# Fitting a minibinder to the helical face of a thermostable hemolysin

Covering a surface of aromatic and aliphatic side chains interspersed with hydroxyls and charges is a problem of compromise: a binder must bury the nonpolar groups without leaving the polar ones short of partners. The thermostable hemolysin from Aquisalimonas presented such a site, formed mostly by helices. No binding measurements enter this account; every structure and every effect is a prediction.

Target sequence: MDSQLLYSHDQIRPFAEMFSSVCRNPVDIDYFGGADRVRAFFRGDHMVGGYVVNARQPLRYLQMIPGPQREQKAISSILDGGDACEIACLWLNRARLTTQQRNNVYLLAAMDALATRRRWVVGGSISPKLAQTQKRVLPRVLYTGPWDYEGSPPEAQIYCANWWQLAAMITAAYSRTTMEDFLRRNWARLRGQRTRWR

Starting binder sequence: DDDDDDEEFEFDLLALVKRTIARFGERGSSDEERDLFFMLLFAFLQNASRRRGGFPLPDERVFFPDPERRRRFAEFERELYRRFRR

Computed backbone of the complex, before any changes:
């Protein structure tokens, strides 16, 4: 699985079309072209997933909150304060991806978001299942309810974390594998088994 | 042997990353402290990723998009190696 940052309209148009065909979440095509990062993932010639990282205002997730709620201080101070980025339009062809490959998409998205140097990292989902999973990483719920488009599910969510919370999660993911690999390589030596040949 | 030295370096970086995150959680950070931490975090992730198959490398083009940030990271990394890898 290879990742690619998309820059040109010719690269971005296929991404936007693929996202629209996979997800019931409407997105203005100009959003993809204006975003800080559009990253796609490929297996051979097949696009199998991707996401957008954007720190340019107005944030998509702010615009997805209905007008009255959008102006609440608890929401606007984070989403309209000029110090947030968002991970948006994340999609995966789960049938073509292993669990580790899916985790790698999320890890890259988090790293791309941290690289914006914004205080807040924002996510969202119209799927309760995906929201439950993503809230383990972005635990502060900003909004629950329908998003500002016709046909939105009634329990869509928008959530965030501070950048250092996200940095801690990424560090833990890499360090856990490091520690596990160390213990695995040295386990026979630590147990005193007859693998003492070197 | 080179693998053992790289592993030791990785654990040294991890310890420093964890200490820095704990401090930020207790008292926050300045923009300058945050920028220094991102260079440290990138160095750790790059090192850990190179030692492990299946994990993504952090994207240098994204973390350090301009020449000034790249120069600062190169200087930071040289100092980090001097301190921990000698």
């Amino acid at each position: 699985m290879d990742s690619q940052l998309l820059y040109s309209h010719d690269q971005i148009r296929p991404f936007a079309e693929m996202f629209s065909s996979v997800c019931r979440n409407p997105v203005d095509i100009d959003y993809f072209g204006g975003a800080d990062r559009v990253r796609a993932f490929f297996r051979g010639d097949h696009m199998v997933g991707g996401y957008v990282v954007n720190a340019r205002q107005p944030l998509r997730y702010l615009q997805m909150i209905p007008g009255p709620q959008r102006e609440q201080k608890a929401i606007s101070s984070i989403l309209d304060g000029g110090d947030a980025c968002e991970i948006a339009c994340l999609w995966l062809n789960r049938a073509r991806l292993t669990t580790q490959q899916r985790n790698n998409v999320y890890l890259l998205a988090a790293m791309d978001a941290l690289a914006t140097r914004r205080r807040w990292v924002v996510g969202g989902s119209i799927s309760p299942k995906l929201a439950q999973t993503q809230k383990r990483v972005l635990p502060r719920v900003l909004y629950t309810g329908p998003w500002d488009y016709e046909g939105s599910p009634p329990e869509a969510q928008i959530y965030c974390a501070n950048w250092w919370q996200l940095a801690a999660m990424i560090t833990a993911a890499y360090s856990r594998t490091t520690m596990e690999d160390f213990l695995r390589r040295n386990w026979a030596r630590l147990r005193g088994q007859r693998t003492r040949w070197r | 042997d080179d693998d053992d030295d790289d592993e030791e370096f990785e654990f040294d970086l991890l310890a420093l990353v964890k200490r820095t995150i704990a401090r930020f959680g207790e008292r926050g950070s300045s923009d300058e402290e945050r920028d220094l931490f991102f260079m440290l975090l990138f160095a750790f992730l790059q090192n850990a990723s190179r030692r492990r198959g299946g994990f993504p490398l952090p994207d240098e083009r994204v973390f350090f998009p301009d020449p000034e940030r790249r120069r600062r990271f190169a200087e930071f990394e040289r100092e980090l190696y001097r301190r921990f890898r000698r």

The 86-residue minibinder met the site mainly through its first two helices and the long loop after the second. Each step changed the parent sequence, meaning the best design up to that point, and was compared with it.

## Step 1: glutamine at 24, valine at 57

Glutamine in place of Phe24, with valine in place of Leu57, was predicted to be harmless. In the first helix, Gln24 rested against target Trp163 as the ring had, while loop position 57 still only grazed target Leu108. Neither contact appeared to need its original side chain. The parent sequence was retained.

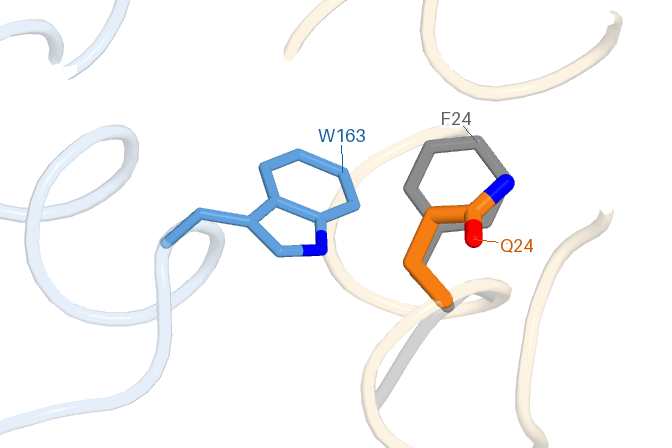
Glutamine in place of Phe24 beside target Trp163, with the old side chain gray, the new one orange and target residues blue. Each close-up shows one of several predicted models, with close polar atoms joined by dashes; only those that persist from model to model count as bonds in the text.

## Step 2: asparagine at 54, aspartate at 74

With asparagine in place of Gly54 and aspartate in place of Ala74, the modelled interface deteriorated sharply, and both were discarded. The loop glycine had made backbone hydrogen bonds to target Gln100 and Asn104, which Asn54 merely brushed. A side chain may have hindered that close approach. Position 74, in the third helix, had no lasting target contact, though an indirect effect remained possible.

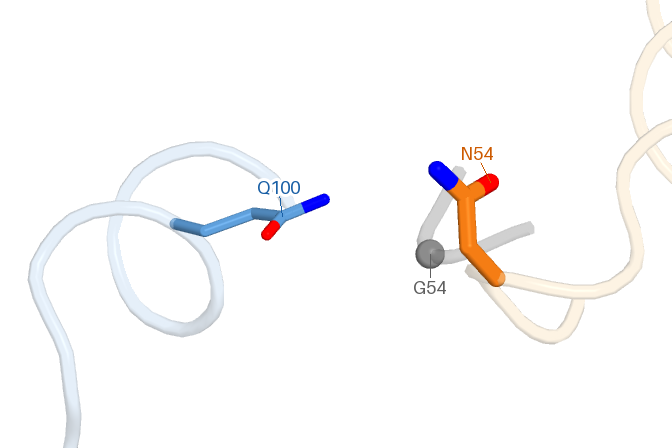
Asparagine in place of Gly54, with target Gln100.

## Step 3: methionine at 24, threonine at 44

Methionine in place of Phe24 and threonine in place of Phe44 were together computed to be neutral, and were not kept. Met24 preserved the contact with target Trp163. Thr44, in the second helix, gave up the ring's contacts with target Thr171 and Tyr174, although binder Lys18 now reached Thr171 and Ser175, perhaps in compensation.

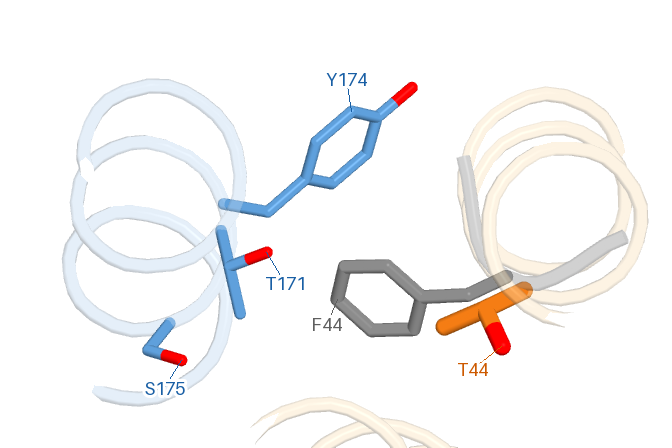
Threonine in place of Phe44, with target Thr171, Tyr174 and Ser175.

## Step 4: lysine at 45

Lysine in place of Leu45 was predicted to be severely harmful and was rejected. From the second helix, the leucine had nestled among target Met111, Ile170 and Tyr174; the variant could not be placed reliably on the target. The likely cause was the cost of burying a charge in this nonpolar patch.

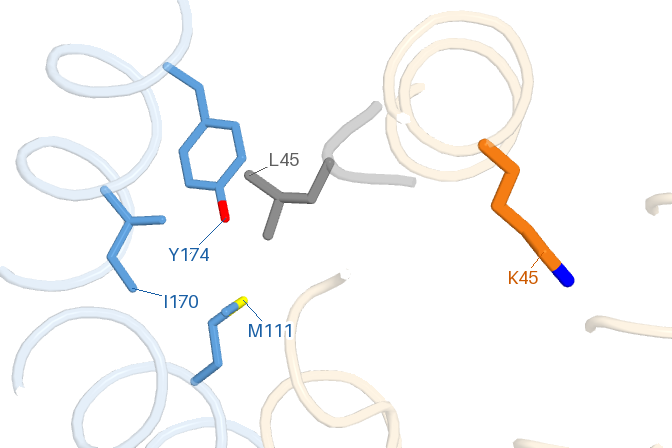
Lysine in place of Leu45, laid onto the parent's pose, with target Met111, Ile170 and Tyr174.

## Step 5: isoleucine at 59, phenylalanine at 61

Isoleucine in place of Asp59, with phenylalanine in place of Arg61, was computed to be strongly unfavorable and was dropped. Asp59 had formed a salt bridge with target Arg39, and Arg61 had skimmed target Leu5. Neither new loop residue held a contact, the binder shifted, and its Gly54 lost both hydrogen bonds. The missing salt bridge was a plausible contributor, but was not tested alone.

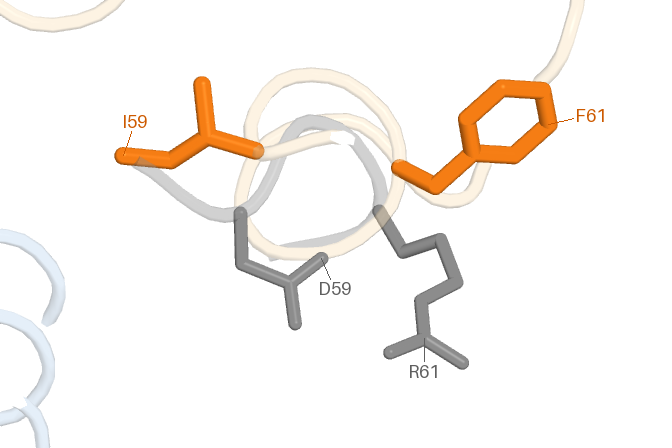
Isoleucine in place of Asp59 and phenylalanine in place of Arg61, with the old binder laid onto the new pose and no target residue near enough to draw.

## Step 6: histidine at 52

Histidine in place of Arg52 left the modelled interface about as good as before. At the end of the second helix, arginine had lain against target Thr177, hydrogen-bonded to Thr178 and formed a salt bridge with Asp181. Histidine, in a shifted pose, touched Thr178 and hydrogen-bonded to Asp181, suggesting that a full positive charge was dispensable. The parent sequence stood.

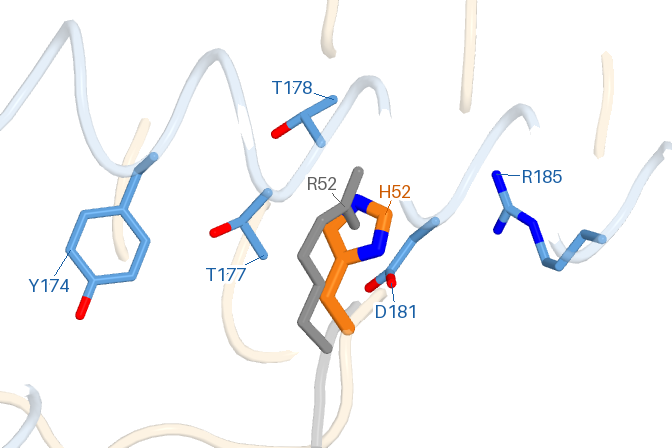
Histidine in place of Arg52, with target Tyr174, Thr177, Thr178, Asp181 and Arg185.

## Step 7: histidine at 52, glutamate at 57

When histidine in place of Arg52 was combined with glutamate in place of Leu57, the modelled interface improved, giving a new parent sequence. His52 touched target Thr177 and Thr178 and hydrogen-bonded to Asp181. Glu57 only grazed target Leu108 and Met111, but the binder's loop gained contacts: Pro58 with Met111, Asp59 with Arg39 and Val62 with Leu5. Since histidine alone had been neutral, glutamate evidently mattered in this pairing, perhaps by helping to seat the loop.

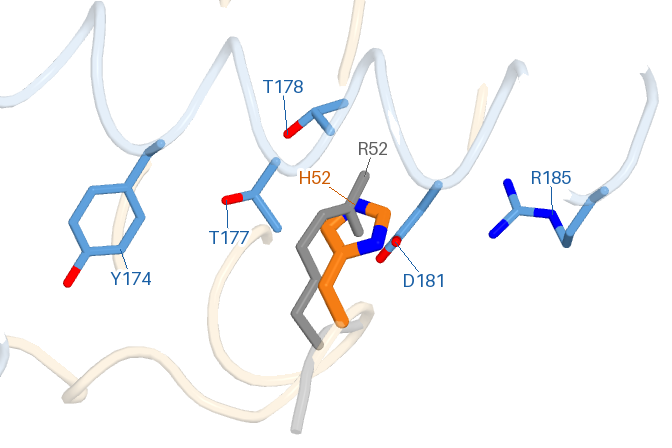
Histidine in place of Arg52, with target Tyr174, Thr177, Thr178, Asp181 and Arg185.

## Step 8: lysine at 38, phenylalanine at 45

Lysine in place of Phe38, with phenylalanine in place of Leu45, was predicted to be harmless but was not adopted. Phe38, in the second helix, had touched target Leu114, Arg117 and Trp163. Lys38 hydrogen-bonded to the backbone of target Ala115 but brought a like charge near Arg117. Phe45 kept the leucine's partners and added Leu114, so gains and losses may have cancelled.

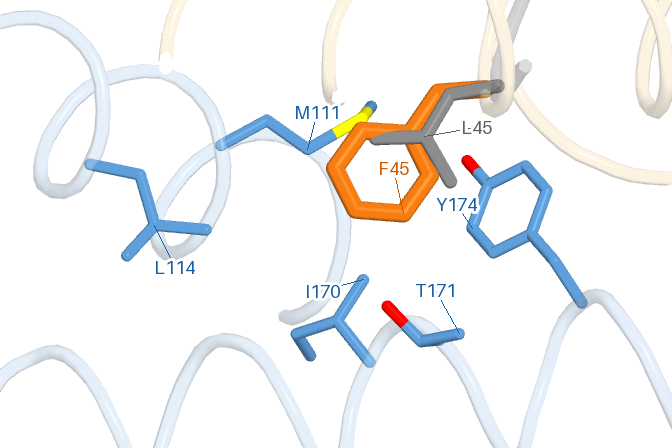
Phenylalanine in place of Leu45, with target Met111, Leu114, Ile170, Thr171 and Tyr174.

## Step 9: aspartate at 10, tyrosine at 35

Aspartate in place of Glu10 and tyrosine in place of Asp35 were computed to be highly unfavorable, and neither was kept. Glu10, in the first helix, had hydrogen-bonded to target Thr178, while Asp35, in the second, had paired with target Arg117. No dependable pose emerged. Shortening one carboxylate and removing the other could each have contributed, although the Asp35 salt bridge had vanished without penalty in step 3.

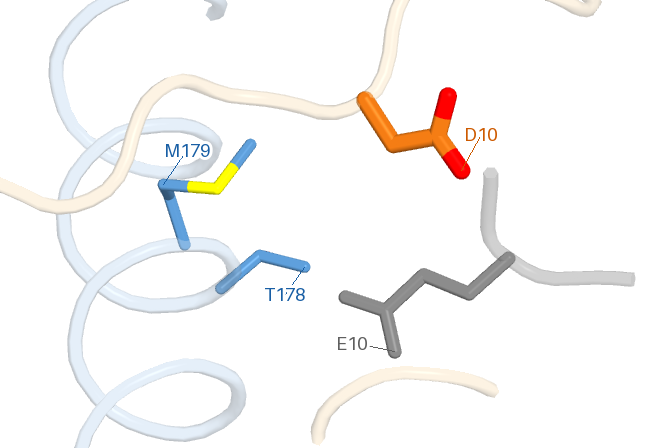
Aspartate in place of Glu10, laid onto the parent's pose, with target Thr178 and Met179.

## Step 10: phenylalanine at 52 and 62

The modelled interface deteriorated markedly with phenylalanine in place of both His52 and Val62, so the parent sequence stayed. Phe52 still touched target Asp181 but could not hydrogen-bond to it. In the loop, Phe62 kept the valine's contacts with target Leu5, Arg37 and Asp112, while binder Gly54 lost its bond to Gln100. A nonpolar ring beside a carboxylate, or crowding in the loop, might have been responsible.

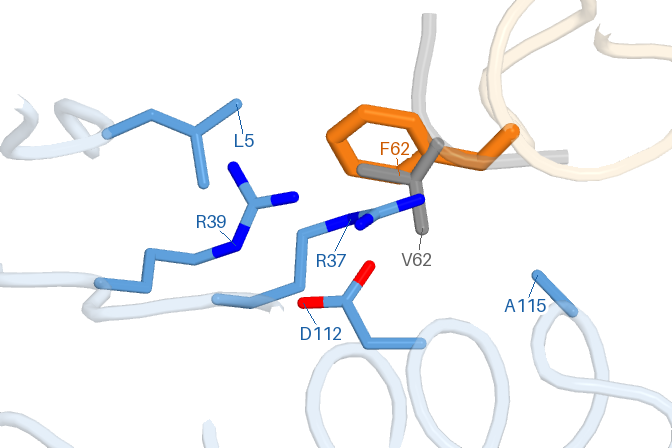
Phenylalanine in place of Val62, with target Leu5, Arg37, Arg39, Asp112 and Ala115.

## Step 11: glutamate at 11, isoleucine at 63

Glutamate in place of Phe11, with isoleucine in place of Phe63, was predicted to be very harmful and was set aside. From the first helix, Phe11 had covered target Thr178, Met179 and Phe182. In the loop, Phe63 had covered target Met111 and Ala115 and bonded through its backbone to Arg117. The variant found no convincing placement, probably because two nonpolar contacts were disturbed at once, one by a charge.

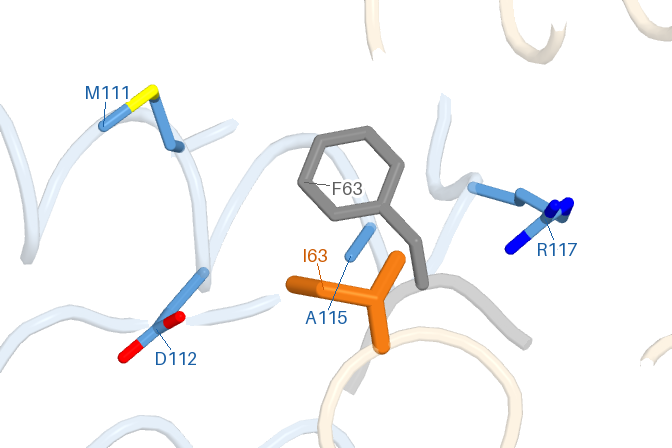
Isoleucine in place of Phe63, laid onto the parent's pose, with target Met111, Asp112, Ala115 and Arg117.

## Step 12: valine at 45, alanine at 56

Valine in place of Leu45 and alanine in place of Pro56 made little computed difference and were not carried forward. Val45 kept target Met111 and Tyr174 but lost Ile170. The loop proline had touched target Asn104, Leu107, Leu108 and Met111, with a backbone bond to Tyr174; alanine retained only Leu108. New contacts from binder Leu41, Phe44 and Ala48 may have offset these losses.

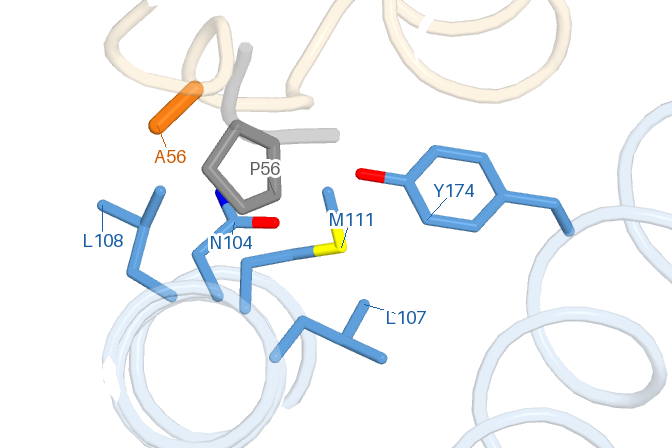
Alanine in place of Pro56, with target Asn104, Leu107, Leu108, Met111 and Tyr174.

## Step 13: lysine at 51, glutamine at 55

Lysine in place of Arg51, with glutamine in place of Phe55, was predicted to be neither helpful nor harmful, and the parent sequence was kept. Position 51, in the second helix, no longer held a like charge near target Arg185. In the loop, Gln55 surrendered contacts with target Leu107 and Thr177, stayed against Tyr174 and hydrogen-bonded to the backbone of Ala173, apparently an even exchange overall.

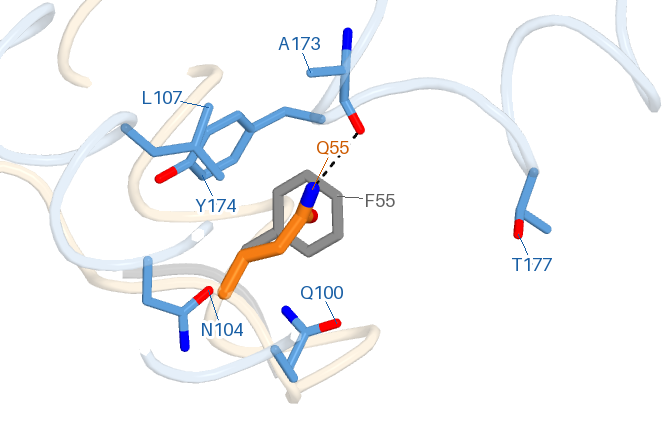
Glutamine in place of Phe55, with target Gln100, Asn104, Leu107, Ala173, Tyr174 and Thr177.

## Step 14: histidine at 44

Histidine in place of Phe44 was computed to be neutral and was not retained. The contact with target Tyr174 disappeared, and nothing replaced it. As the threonine variant had also suggested, phenylalanine seemed to contribute little here.

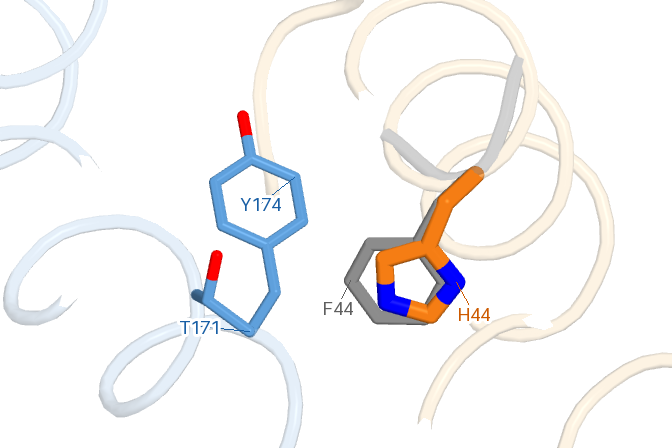
Histidine in place of Phe44, with target Thr171 and Tyr174.

## Step 15: leucine at 38

Leucine in place of Phe38 was predicted to be helpful and entered the parent sequence. It touched the same target residues, Leu114, Arg117 and Trp163, so its own contacts did not explain the gain. Nearby, binder Ile21 and Phe24 moved onto target Trp164, and Ser29 hydrogen-bonded to it. The smaller side chain may have let the helices settle better, though similar Trp164 contacts had not rescued step 2.

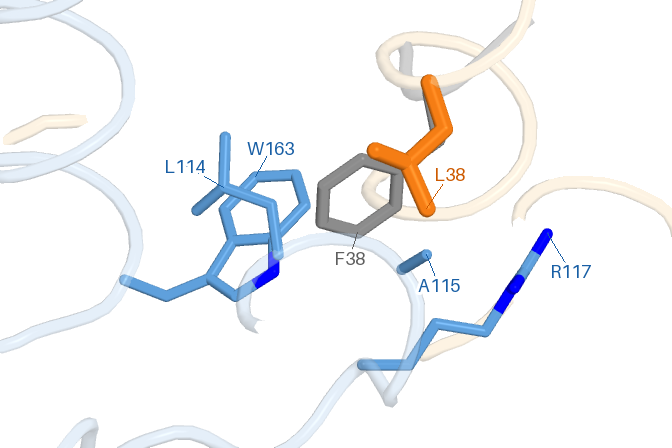
Leucine in place of Phe38, with target Leu114, Ala115, Arg117 and Trp163.

## Step 16: glutamine at 7, tyrosine at 44

Glutamine in place of Glu7, with tyrosine in place of Phe44, was computed to be favorable, and both were kept. In the first helix, Gln7 stayed against target Phe182 and added Arg185. Tyr44 lay against target Tyr174 and Thr178, hydrogen-bonding to the backbone of the former and to the latter. A hydroxyl on a long ring plausibly reached partners that threonine and histidine had not, but the credit could not be divided between the two changes. Binder Arg51 also gained a salt bridge with target Asp181, as His52 lost its hydrogen bond there.

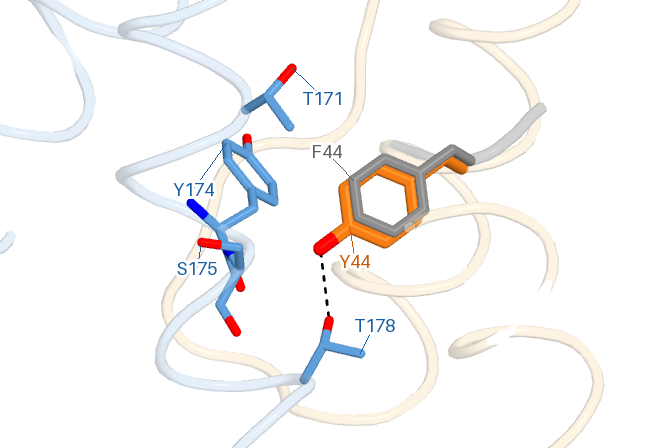
Tyrosine in place of Phe44, with target Thr171, Tyr174, Ser175 and Thr178.

## The resulting design

The best design carried Gln7, Leu38, Tyr44, His52 and Glu57. Its modelled interface was confidently placed and greatly improved over the start.

Final binder sequence: DDDDDDQEFEFDLLALVKRTIARFGERGSSDEERDLFLMLLFAYLQNASRRHGGFPEPDERVFFPDPERRRRFAEFERELYRRFRR

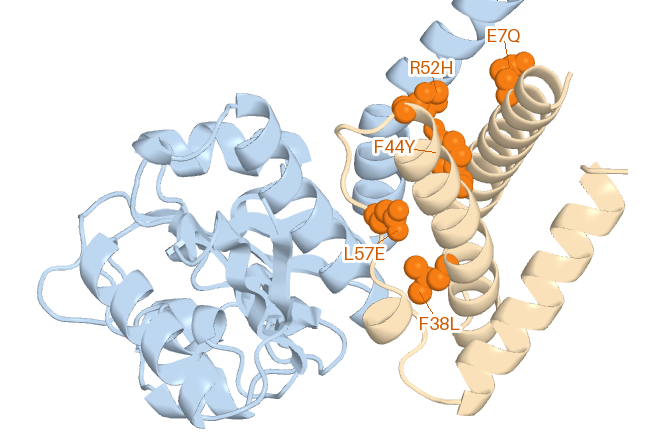
The whole final complex, with the target pale blue, the binder pale orange and side chains that differ from the start as orange spheres.

## What the predictions favor

The predictions favor a nonpolar core, most clearly at binder position 45, facing target Met111, Ile170 and Tyr174. Leucine served there, valine and phenylalanine were tolerated in paired changes, and lysine should be avoided. At 38, leucine is preferred to phenylalanine against target Leu114 and Trp163. Phe11 and Phe63 are best kept over the target's Met179–Phe182 and Met111–Ala115 patches, although they were only changed together.

Around that core, the models favor polar partners, on evidence largely from paired changes: Glu10 and Tyr44 for target Thr178, Asp35 for Arg117, Asp59 for Arg39, and a hydrogen-bond donor at 52 near Asp181. Glu57 was favored alongside His52, and Gln7 alongside Tyr44, whereas binder positions 24, 51, 55 and 56 tolerated substitution. The changes to treat with most caution are a side chain at Gly54, extra bulk at Val62, and nonpolar groups where the target offers a charge.